Designing a nanobody against an AraC/XylS-type domain

The target is an HTH araC/xylS-type domain-containing protein from Actinomycetes, and the sequence used here may be just one domain of it.

Target sequence: MQLAFRRHLDLTPMAYLRQVRLGRAHEDLLAGGGPVTSVAHRWGYAHAGRFAVDYRRAYGVPPSETLRKNT

The site is largely helical and mixes exposed hydrophobic side chains with polar and charged ones. The binder is a nanobody of 125 residues, numbered sequentially rather than by an antibody scheme.

Starting design: QVQLVESGGGSVQAGGSLRLSCAASGTTYRFQLAGWFRQAPGKEREGVAALNNVNGKTYYADSVKGRFTVSLDNAKNTVYLQMNSLKPEDTALYYCAAAHSFRDTDDLEGNMSYWGQGTQVTVSA

The predicted pose of the binder on its target:
Amino acid sequence: MQLAFRRHLDLTPMAYLRQVRLGRAHEDLLAGGGPVTSVAHRWGYAHAGRFAVDYRRAYGVPPSETLRKNT
Amino acid sequence: QVQLVESGGGSVQAGGSLRLSCAASGTTYRFQLAGWFRQAPGKEREGVAALNNVNGKTYYADSVKGRFTVSLDNAKNTVYLQMNSLKPEDTALYYCAAAHSFRDTDDLEGNMSYWGQGTQVTVSA
Repeated sequence: MQLAFRRHLDLTPMAYLRQVRLGRAHEDLLAGGGPVTSVAHRWGYAHAGRFAVDYRRAYGVPPSETLRKNT
Repeated sequence: QVQLVESGGGSVQAGGSLRLSCAASGTTYRFQLAGWFRQAPGKEREGVAALNNVNGKTYYADSVKGRFTVSLDNAKNTVYLQMNSLKPEDTALYYCAAAHSFRDTDDLEGNMSYWGQGTQVTVSA
């Protein structure tokens, strides 16, 4: 049962790790921990632009906005 | 803080349909995970349906596949459950649940951060 739900939600080890890392980046930004480029690198993104696209898809706002609201 | 409020429950005859809504307030961030759970009297709460809002993938309990559809409106931060071909066995208190981020656990329930108070669905024969 639990395994079936993970497969249906595309929670393969790689997909899951990516989504957990985005969550960690979100927590860093909520804590005021920037800059955005450092957060992106810390959580496995070589390019801040790609991080911003993935982050906005996940959270609905750009990562710079989350950082700004918390600094 | 984040609050989830369900609506749309009620009584219906077997074969009927209901649409549950779950409105979120107190946040501007999208939920990465949203879903519905249910609990019948004397039974454990069980997962009914869930949506990974990042990739659009959905999960359904075997007992509701083909009859229920979960969806999320990001503009309204509102989660829906369309319930068709209802059976008396679907009678339960239905809870909305959501999370801004996935956790490191295999348990669907354990990944949820926010919970509604529940809405009653009663299906008569």

Initially, the binder's CDR1 loop lies against the target's Ala58, Tyr59 and their neighbors, CDR2 sits near the target's Leu9, and CDR3 reaches the target's Tyr16 and Gln19. Both chains have a Tyr59. The structures and the effects of every substitution are computed, not measured. Each trial modifies the binder and is compared with the baseline, the best design so far.

Trial 1 is mutant Tyr29Trp/Tyr59Ile, and its predicted binding is greatly diminished. In the baseline, the binder's Tyr29 nestles among the target's His26, Leu30, Tyr59, Val61 and Thr66, while the binder's Tyr59 rests on the target's Phe5 and Leu9. The mutant has no reliable pose to inspect. Tryptophan may be too bulky for the first site, or isoleucine too short for the second.

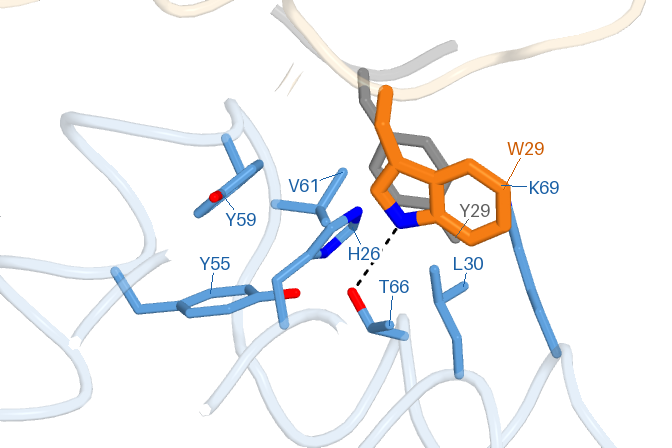
Tyr29Trp near the target's His26, Leu30 and Tyr59, with the old side chain gray, the new one orange and target residues blue. Dashes in these pictures mark polar contacts in a single prediction; the text follows the consensus of the predictions, so the two can differ.

In trial 2, the Phe102Ile/Asp104Met/Asn111Gln change is predicted to help binding. Within CDR3, Ile102 keeps the phenylalanine's contacts with the target's Tyr16 and Gln19 and trades Leu11 for Leu9. Asp104 only grazed the target's Tyr16, whereas Met104 lies against both Tyr16 and Val20, and Gln111 comes just within reach of the target. Replacing a charge with a flexible, oily side chain plausibly suits this hydrophobic surface, though the three effects cannot be separated. This becomes the baseline.

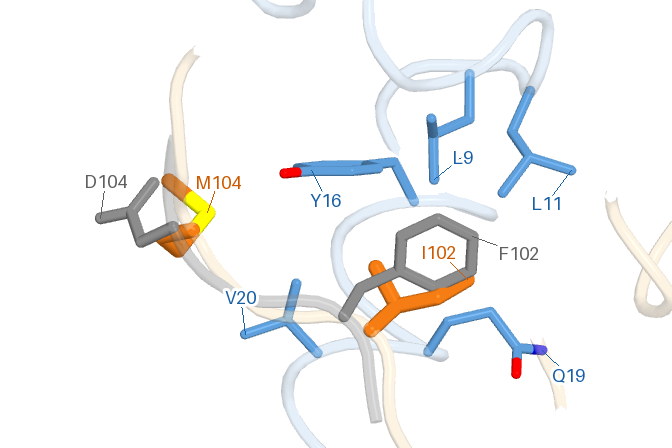
Phe102Ile and Asp104Met beside the target's Leu9, Tyr16, Gln19 and Val20.

Upon Tyr29Arg/Thr105Val/Asp107Glu, in trial 3, the complex is expected to form far less readily. The binder's Thr105 and Asp107 had little or no contact to lose, but Tyr29 had a whole cluster of partners. Putting a charge in place of that ring is a reasonable suspect, although the variant's placement is too uncertain to confirm it.

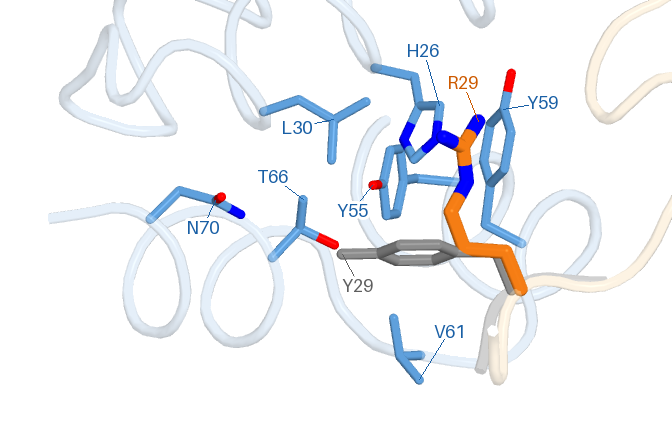
Tyr29Arg, laid onto the earlier design's pose, with the target's His26, Leu30 and Val61.

Swapping in Gln32Lys/Tyr59Phe/Ser101Gln for trial 4 leaves a much weaker predicted binder, with no dependable pose. In the baseline, the binder's Gln32 touches the target's Ala58, and Ser101 hydrogen bonds to the target's Tyr59. The binder's own Tyr59 bonds to the target's Asp10 and Leu9 backbone. Phenylalanine lacks the hydroxyl for such bonds, while the other two substitutions may crowd their neighbors.

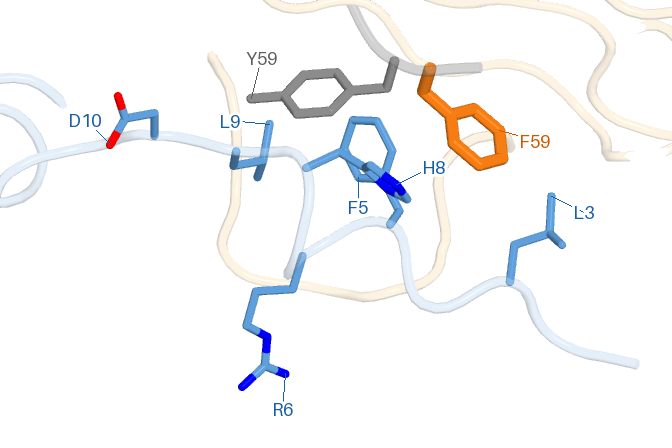
The binder's Tyr59Phe near the target's Phe5, Leu9 and Asp10.

For binding to the target, trial 5's Val54Ser/Asp106Met is computed to be strongly detrimental. In CDR2, Val54 lay against the target's Leu11 and Gln19, and serine offers only a hydrogen bond to Gln19. In CDR3, Met106 reaches the target's Gln2, where aspartate had no lasting contact. The binder shifts, and its Leu33 leaves the target's Leu9. One reading is that a small polar residue at position 54 covers too little surface.

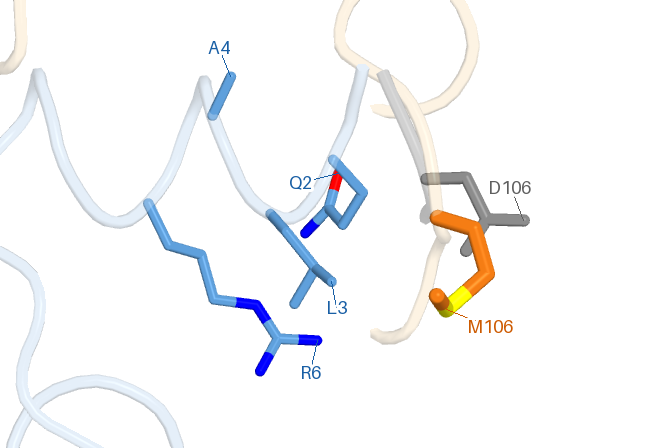
Asp106Met beside the target's Gln2, Leu3, Ala4 and Arg6.

The Gln32Phe/Ile102Thr/Met104Leu variant of trial 6 is predicted to bind far worse, and it cannot be placed with confidence. Threonine brings a hydroxyl to where the binder's Ile102 met the target's Leu9, Tyr16 and Gln19. Leucine changes the shape lying on the target's Tyr16 and Val20, and phenylalanine adds bulk beside the target's Ala58. Any of these could spoil the fit.

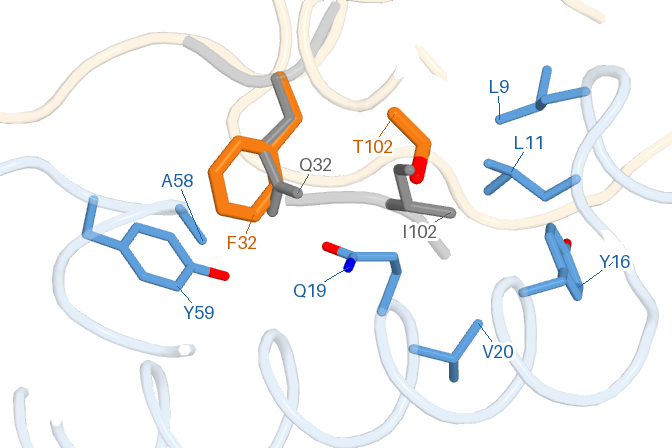
Ile102Thr and Gln32Phe, laid onto the earlier design's pose, with the target's Tyr16, Gln19 and Ala58.

Trial 7 is mutant Arg103Glu/Gln111Tyr, whose modelled binding is sharply diminished. The binder's Glu103 keeps the arginine's backbone hydrogen bond to the target's Tyr16 and forms a salt bridge with Arg24, but it also sits near the like-charged Glu27. Tyr111 goes well beyond the glutamine's glancing contact, meeting the target's Phe5, Leu11 and Tyr16 and bonding to Arg6. Yet the pose moves and several CDR1 and CDR2 contacts vanish. Repulsion and displacement may outweigh the local gains.

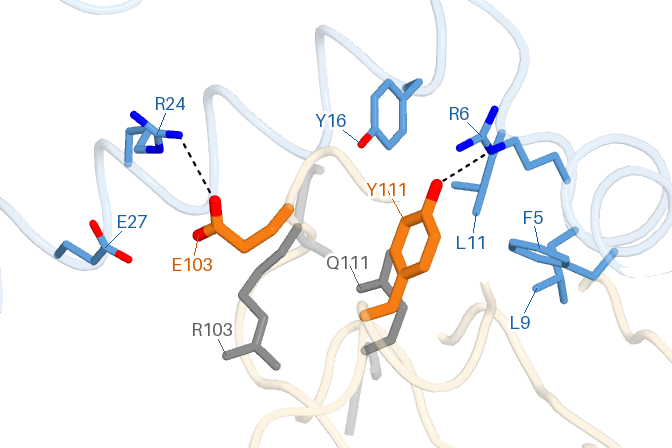
Gln111Tyr and Arg103Glu with the target's Phe5, Tyr16, Arg24 and Glu27.

In trial 8, the Ala50Val/Val54Ile/Asn55Trp change helps predicted binding. All three sit in CDR2. Asn55 touched the target's Leu11 and bonded to the backbone of Leu9 and Asp10. Trp55 instead spreads across the target's Leu11, Ala15 and Arg18, with hydrogen bonds to Gln19 and the Ala15 backbone. Ile54 keeps the target's Gln19 and exchanges Leu11 for Ala58, while Val50 just brushes Leu9. The pose shifts here too, but broader hydrophobic coverage probably compensates. All three substitutions carry forward.

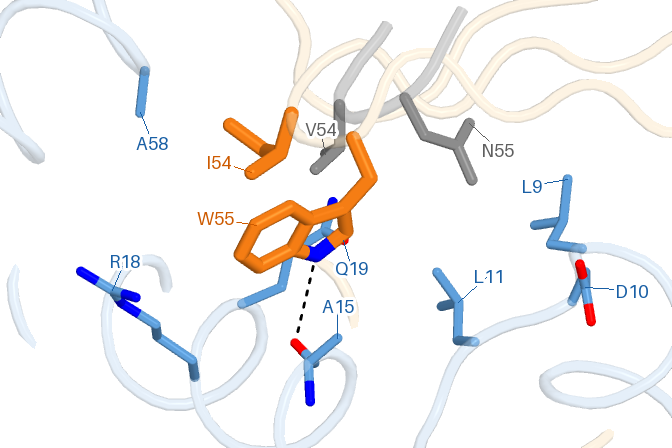
Asn55Trp and Val54Ile with the target's Leu11, Ala15, Arg18, Gln19 and Ala58.

Upon Gln32Phe/Ser101Pro/Asp106Ser, in trial 9, the modelled complex forms much less readily, and no trustworthy pose emerges. In the new baseline, the binder's Gln32 hydrogen bonds to the target's Gln19 and Tyr59, Ser101 to that same tyrosine, and Asp106 to the backbone of Met1 and Gln2. Neither phenylalanine nor proline has a polar side chain to take over, and proline may also distort CDR3.

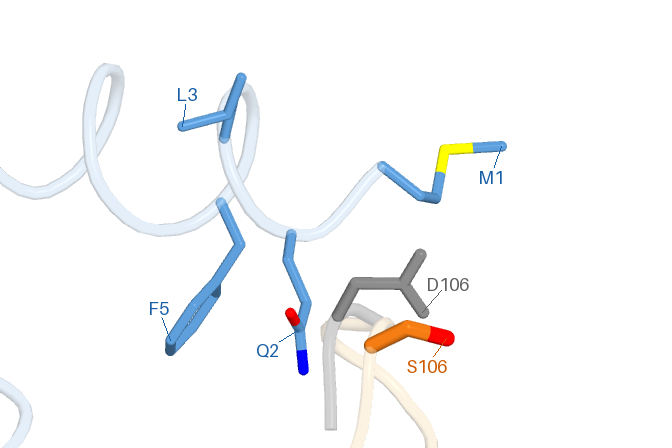
Asp106Ser near the target's Met1, Gln2, Leu3 and Phe5.

Swapping in Tyr29Val/Leu108Arg for trial 10 is expected to leave a far weaker binder. Valine is probably too small to span the tyrosine's site between the target's His26 and Thr66, and arginine puts a charge where the binder's Leu108 rested on the target's Phe5. With the pose unresolved, either could be responsible.

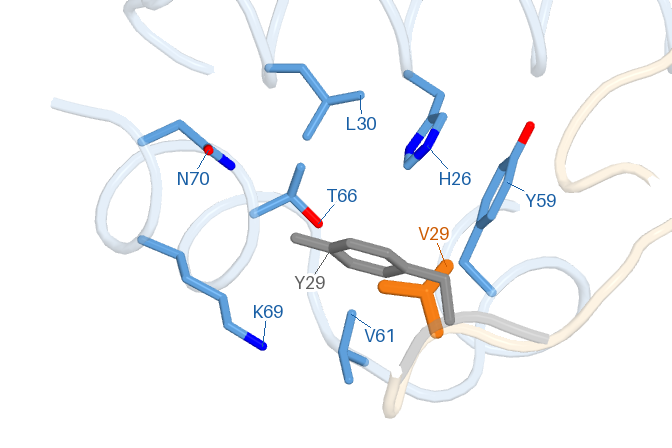
Tyr29Val among the target's His26, Leu30, Tyr59, Val61 and Thr66.

For predicted binding, trial 11's Thr58Ser/Ile102Lys/Thr105Ile is detrimental. The binder's Lys102 gains a salt bridge with the target's Asp10 and keeps Tyr16 and Gln19, but gives up the isoleucine's contacts with Phe5 and Val20. Ile105 loses the backbone hydrogen bond to the target's Tyr16, while the binder's position 58 stays peripheral. The salt bridge seems not to repay these losses.

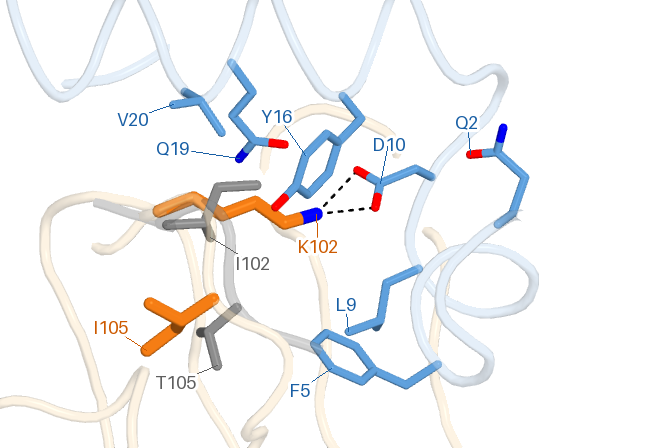
Ile102Lys and Thr105Ile with the target's Phe5, Asp10, Tyr16 and Val20.

The Ile54Phe/Thr105Lys variant of trial 12 is computed to bind better. The binder's Ile54 touched the target's Gln19 and Ala58. Phe54 keeps both, adds the target's Leu22, Asp54 and Arg57, and bonds to Arg57 through its own backbone. Lys105 retains the threonine's backbone bond to the target's Tyr16. The ring bridging two target helices is the more visible explanation, but it is not tested alone. The pair enters the baseline.

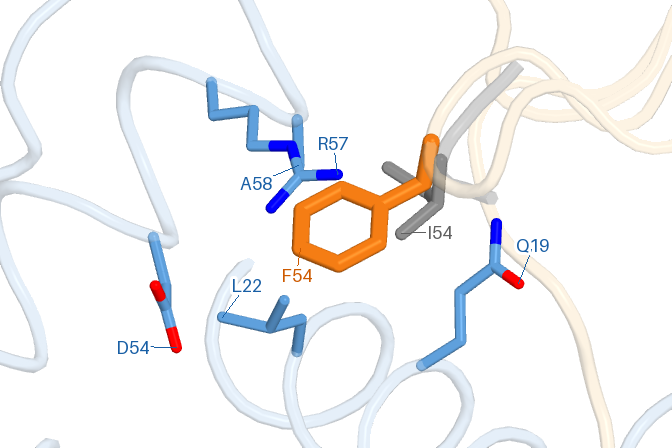
Ile54Phe among the target's Gln19, Leu22, Asp54, Arg57 and Ala58.

Trial 13 is mutant Arg30Asn/Phe54His/Asp106Glu, and predicted binding is roughly preserved. The binder's Asn30 keeps the backbone pairing with the target's Tyr59 but drops the arginine's contacts with Arg57, Ala58 and Gly60. His54 still meets the target's Gln19, Ala58 and Arg57, though no longer Leu22 or Asp54. Glu106 loses the aspartate's bonds to the backbone of the target's Phe5 and Arg6. New bonds from the binder's Ser101 to the target's Gly23 and Glu27 may offset this. The baseline stays.

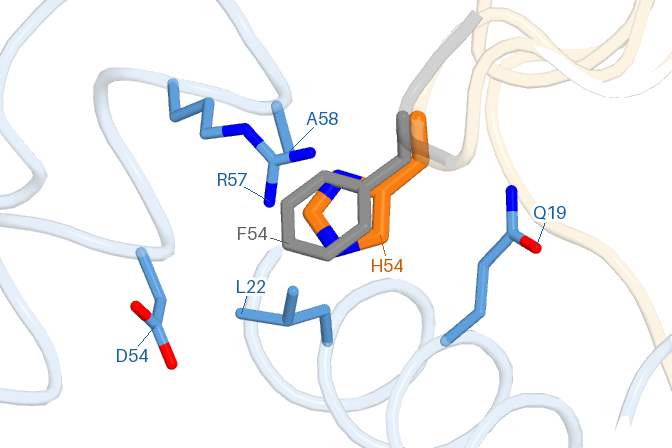
Phe54His with the target's Gln19, Leu22, Arg57 and Ala58.

In trial 14, the Tyr29Phe/Arg30Tyr/Leu108Phe change is predicted to hurt binding badly. The binder's Phe29 holds none of the tyrosine's contacts, and Tyr30 touches the target's Tyr59 without the backbone pairing. Phe108 moves off the target's Leu3 to lie along Phe5 through His8. The whole pose shifts, so CDR1's weakened hold cannot be blamed on the missing hydroxyl alone.

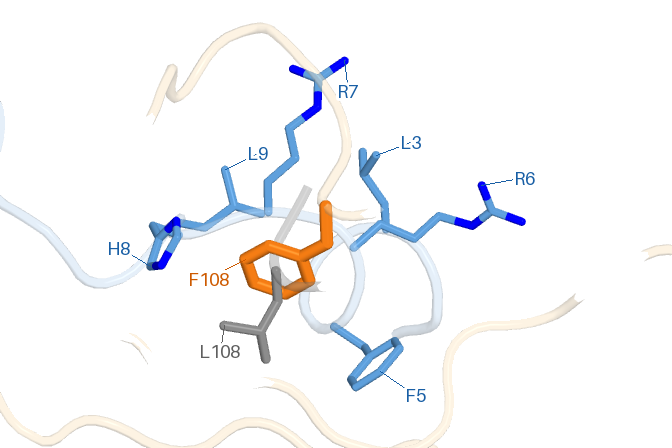
Leu108Phe alongside the target's Leu3, Phe5, Arg6, Arg7 and His8.

Upon Thr28Ile/Tyr59Asn/Ile102Glu, in trial 15, the complex is expected to form less readily. The binder's Ile28 firms up a faint contact with the target's Lys69. However, Asn59 trades the tyrosine's packing against the target's Leu3, His8 and Leu9 for a bond to the Arg7 backbone, and Glu102 loses the target's Phe5. Polar replacements appear to cover this hydrophobic stretch poorly.

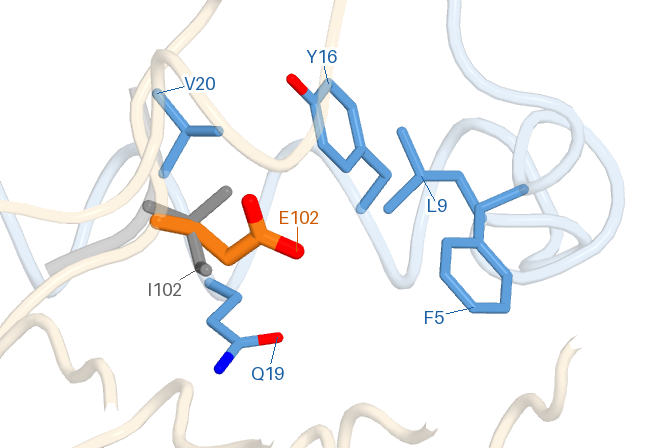
Ile102Glu near the target's Phe5, Tyr16, Gln19 and Val20.

Swapping in Gln32Leu/Lys57Trp for trial 16 gives a much weaker predicted binder. The binder's Gln32 lay against the target's Ala58 and Tyr59 and bonded to the Ala58 backbone, whereas leucine touches only Gln19. Trp57 stays on the target's Leu9 but replaces the lysine's salt bridge to Asp10 with packing and a hydrogen bond. The binder's nearby Phe54 and Trp55 also lose contacts, suggesting that added hydrophobicity is a poor trade for these polar pairings.

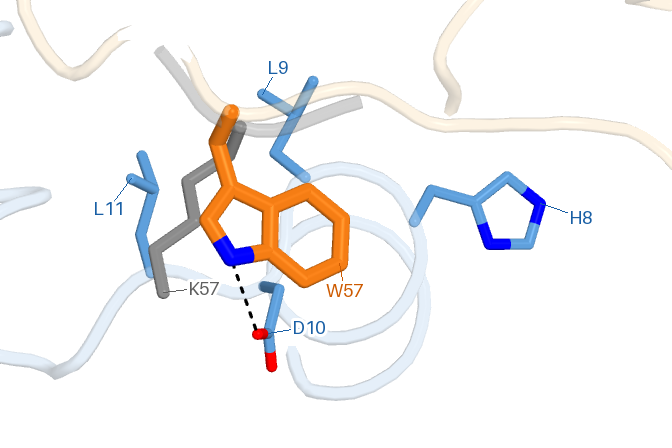
Lys57Trp beside the target's His8, Leu9, Asp10 and Leu11.

For binding to the target, trial 17's Phe54Glu/Tyr59His/Leu108Phe is strongly detrimental in the prediction. The binder's Glu54 forms a salt bridge with the target's Arg57 but lets go of Leu22, Asp54 and Ala58. His59 and Phe108 both lose the target's Leu3, including the backbone pairing Leu108 made there. As with Lys102, a new salt bridge apparently fails to make up for lost packing.

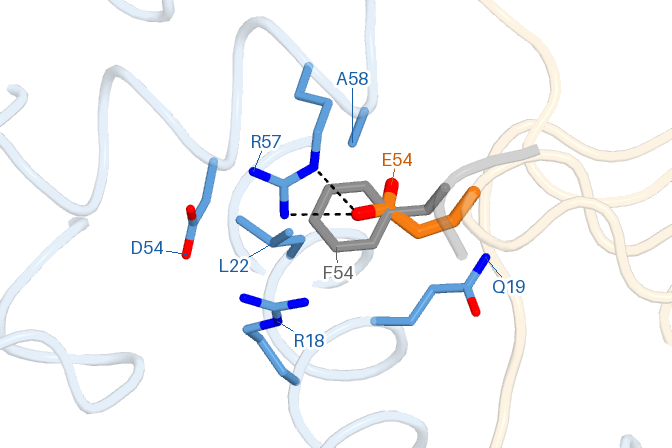
Phe54Glu with the target's Gln19, Leu22, Arg57 and Ala58.

The best design overall comes from trial 12 and carries Ala50Val/Val54Phe/Asn55Trp/Phe102Ile/Asp104Met/Thr105Lys/Asn111Gln. It has a confidently modelled interface and is predicted to bind far better than the starting design.

Final design: QVQLVESGGGSVQAGGSLRLSCAASGTTYRFQLAGWFRQAPGKEREGVAVLNNFWGKTYYADSVKGRFTVSLDNAKNTVYLQMNSLKPEDTALYYCAAAHSIRMKDDLEGQMSYWGQGTQVTVSA

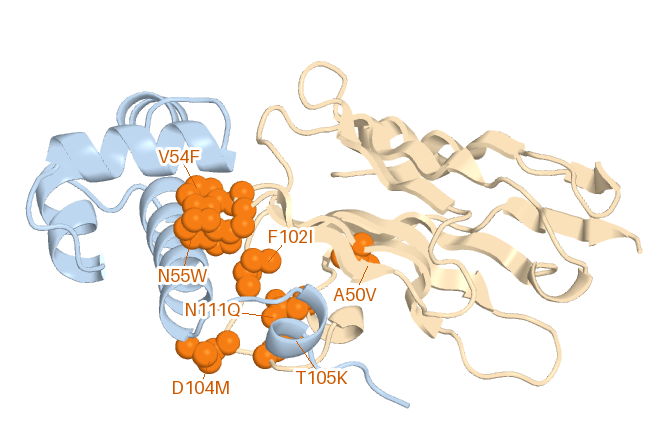
The final complex, with the target pale blue, the binder pale orange and side chains that differ from the start as orange spheres.

Because substitutions came in groups, the lessons for single positions are inferences. In CDR1, the predictions favor keeping Tyr29 in the patch around the target's His26 and Leu30, and Gln32 as a polar partner for the target's Ala58 and Tyr59. Every variant altering either fares much worse. In CDR2, they favor a ring at position 54, preferably phenylalanine although histidine appears tolerated, and tryptophan at 55 over the target's Leu11, Ala15 and Arg18. The binder's Lys57 supplies a charge for the target's Asp10, and its Tyr59 covers the target's Leu9.

In CDR3, the predictions favor hydrophobic Ile102 and Met104 against the target's Tyr16, a small polar Ser101, Arg103 opposite the target's Glu27, and Leu108 on the target's Leu3 and Phe5. They argue against polar or charged side chains at binder position 102, serine or glutamate at 54, a negative charge at 103, and any new salt bridge that costs hydrophobic coverage.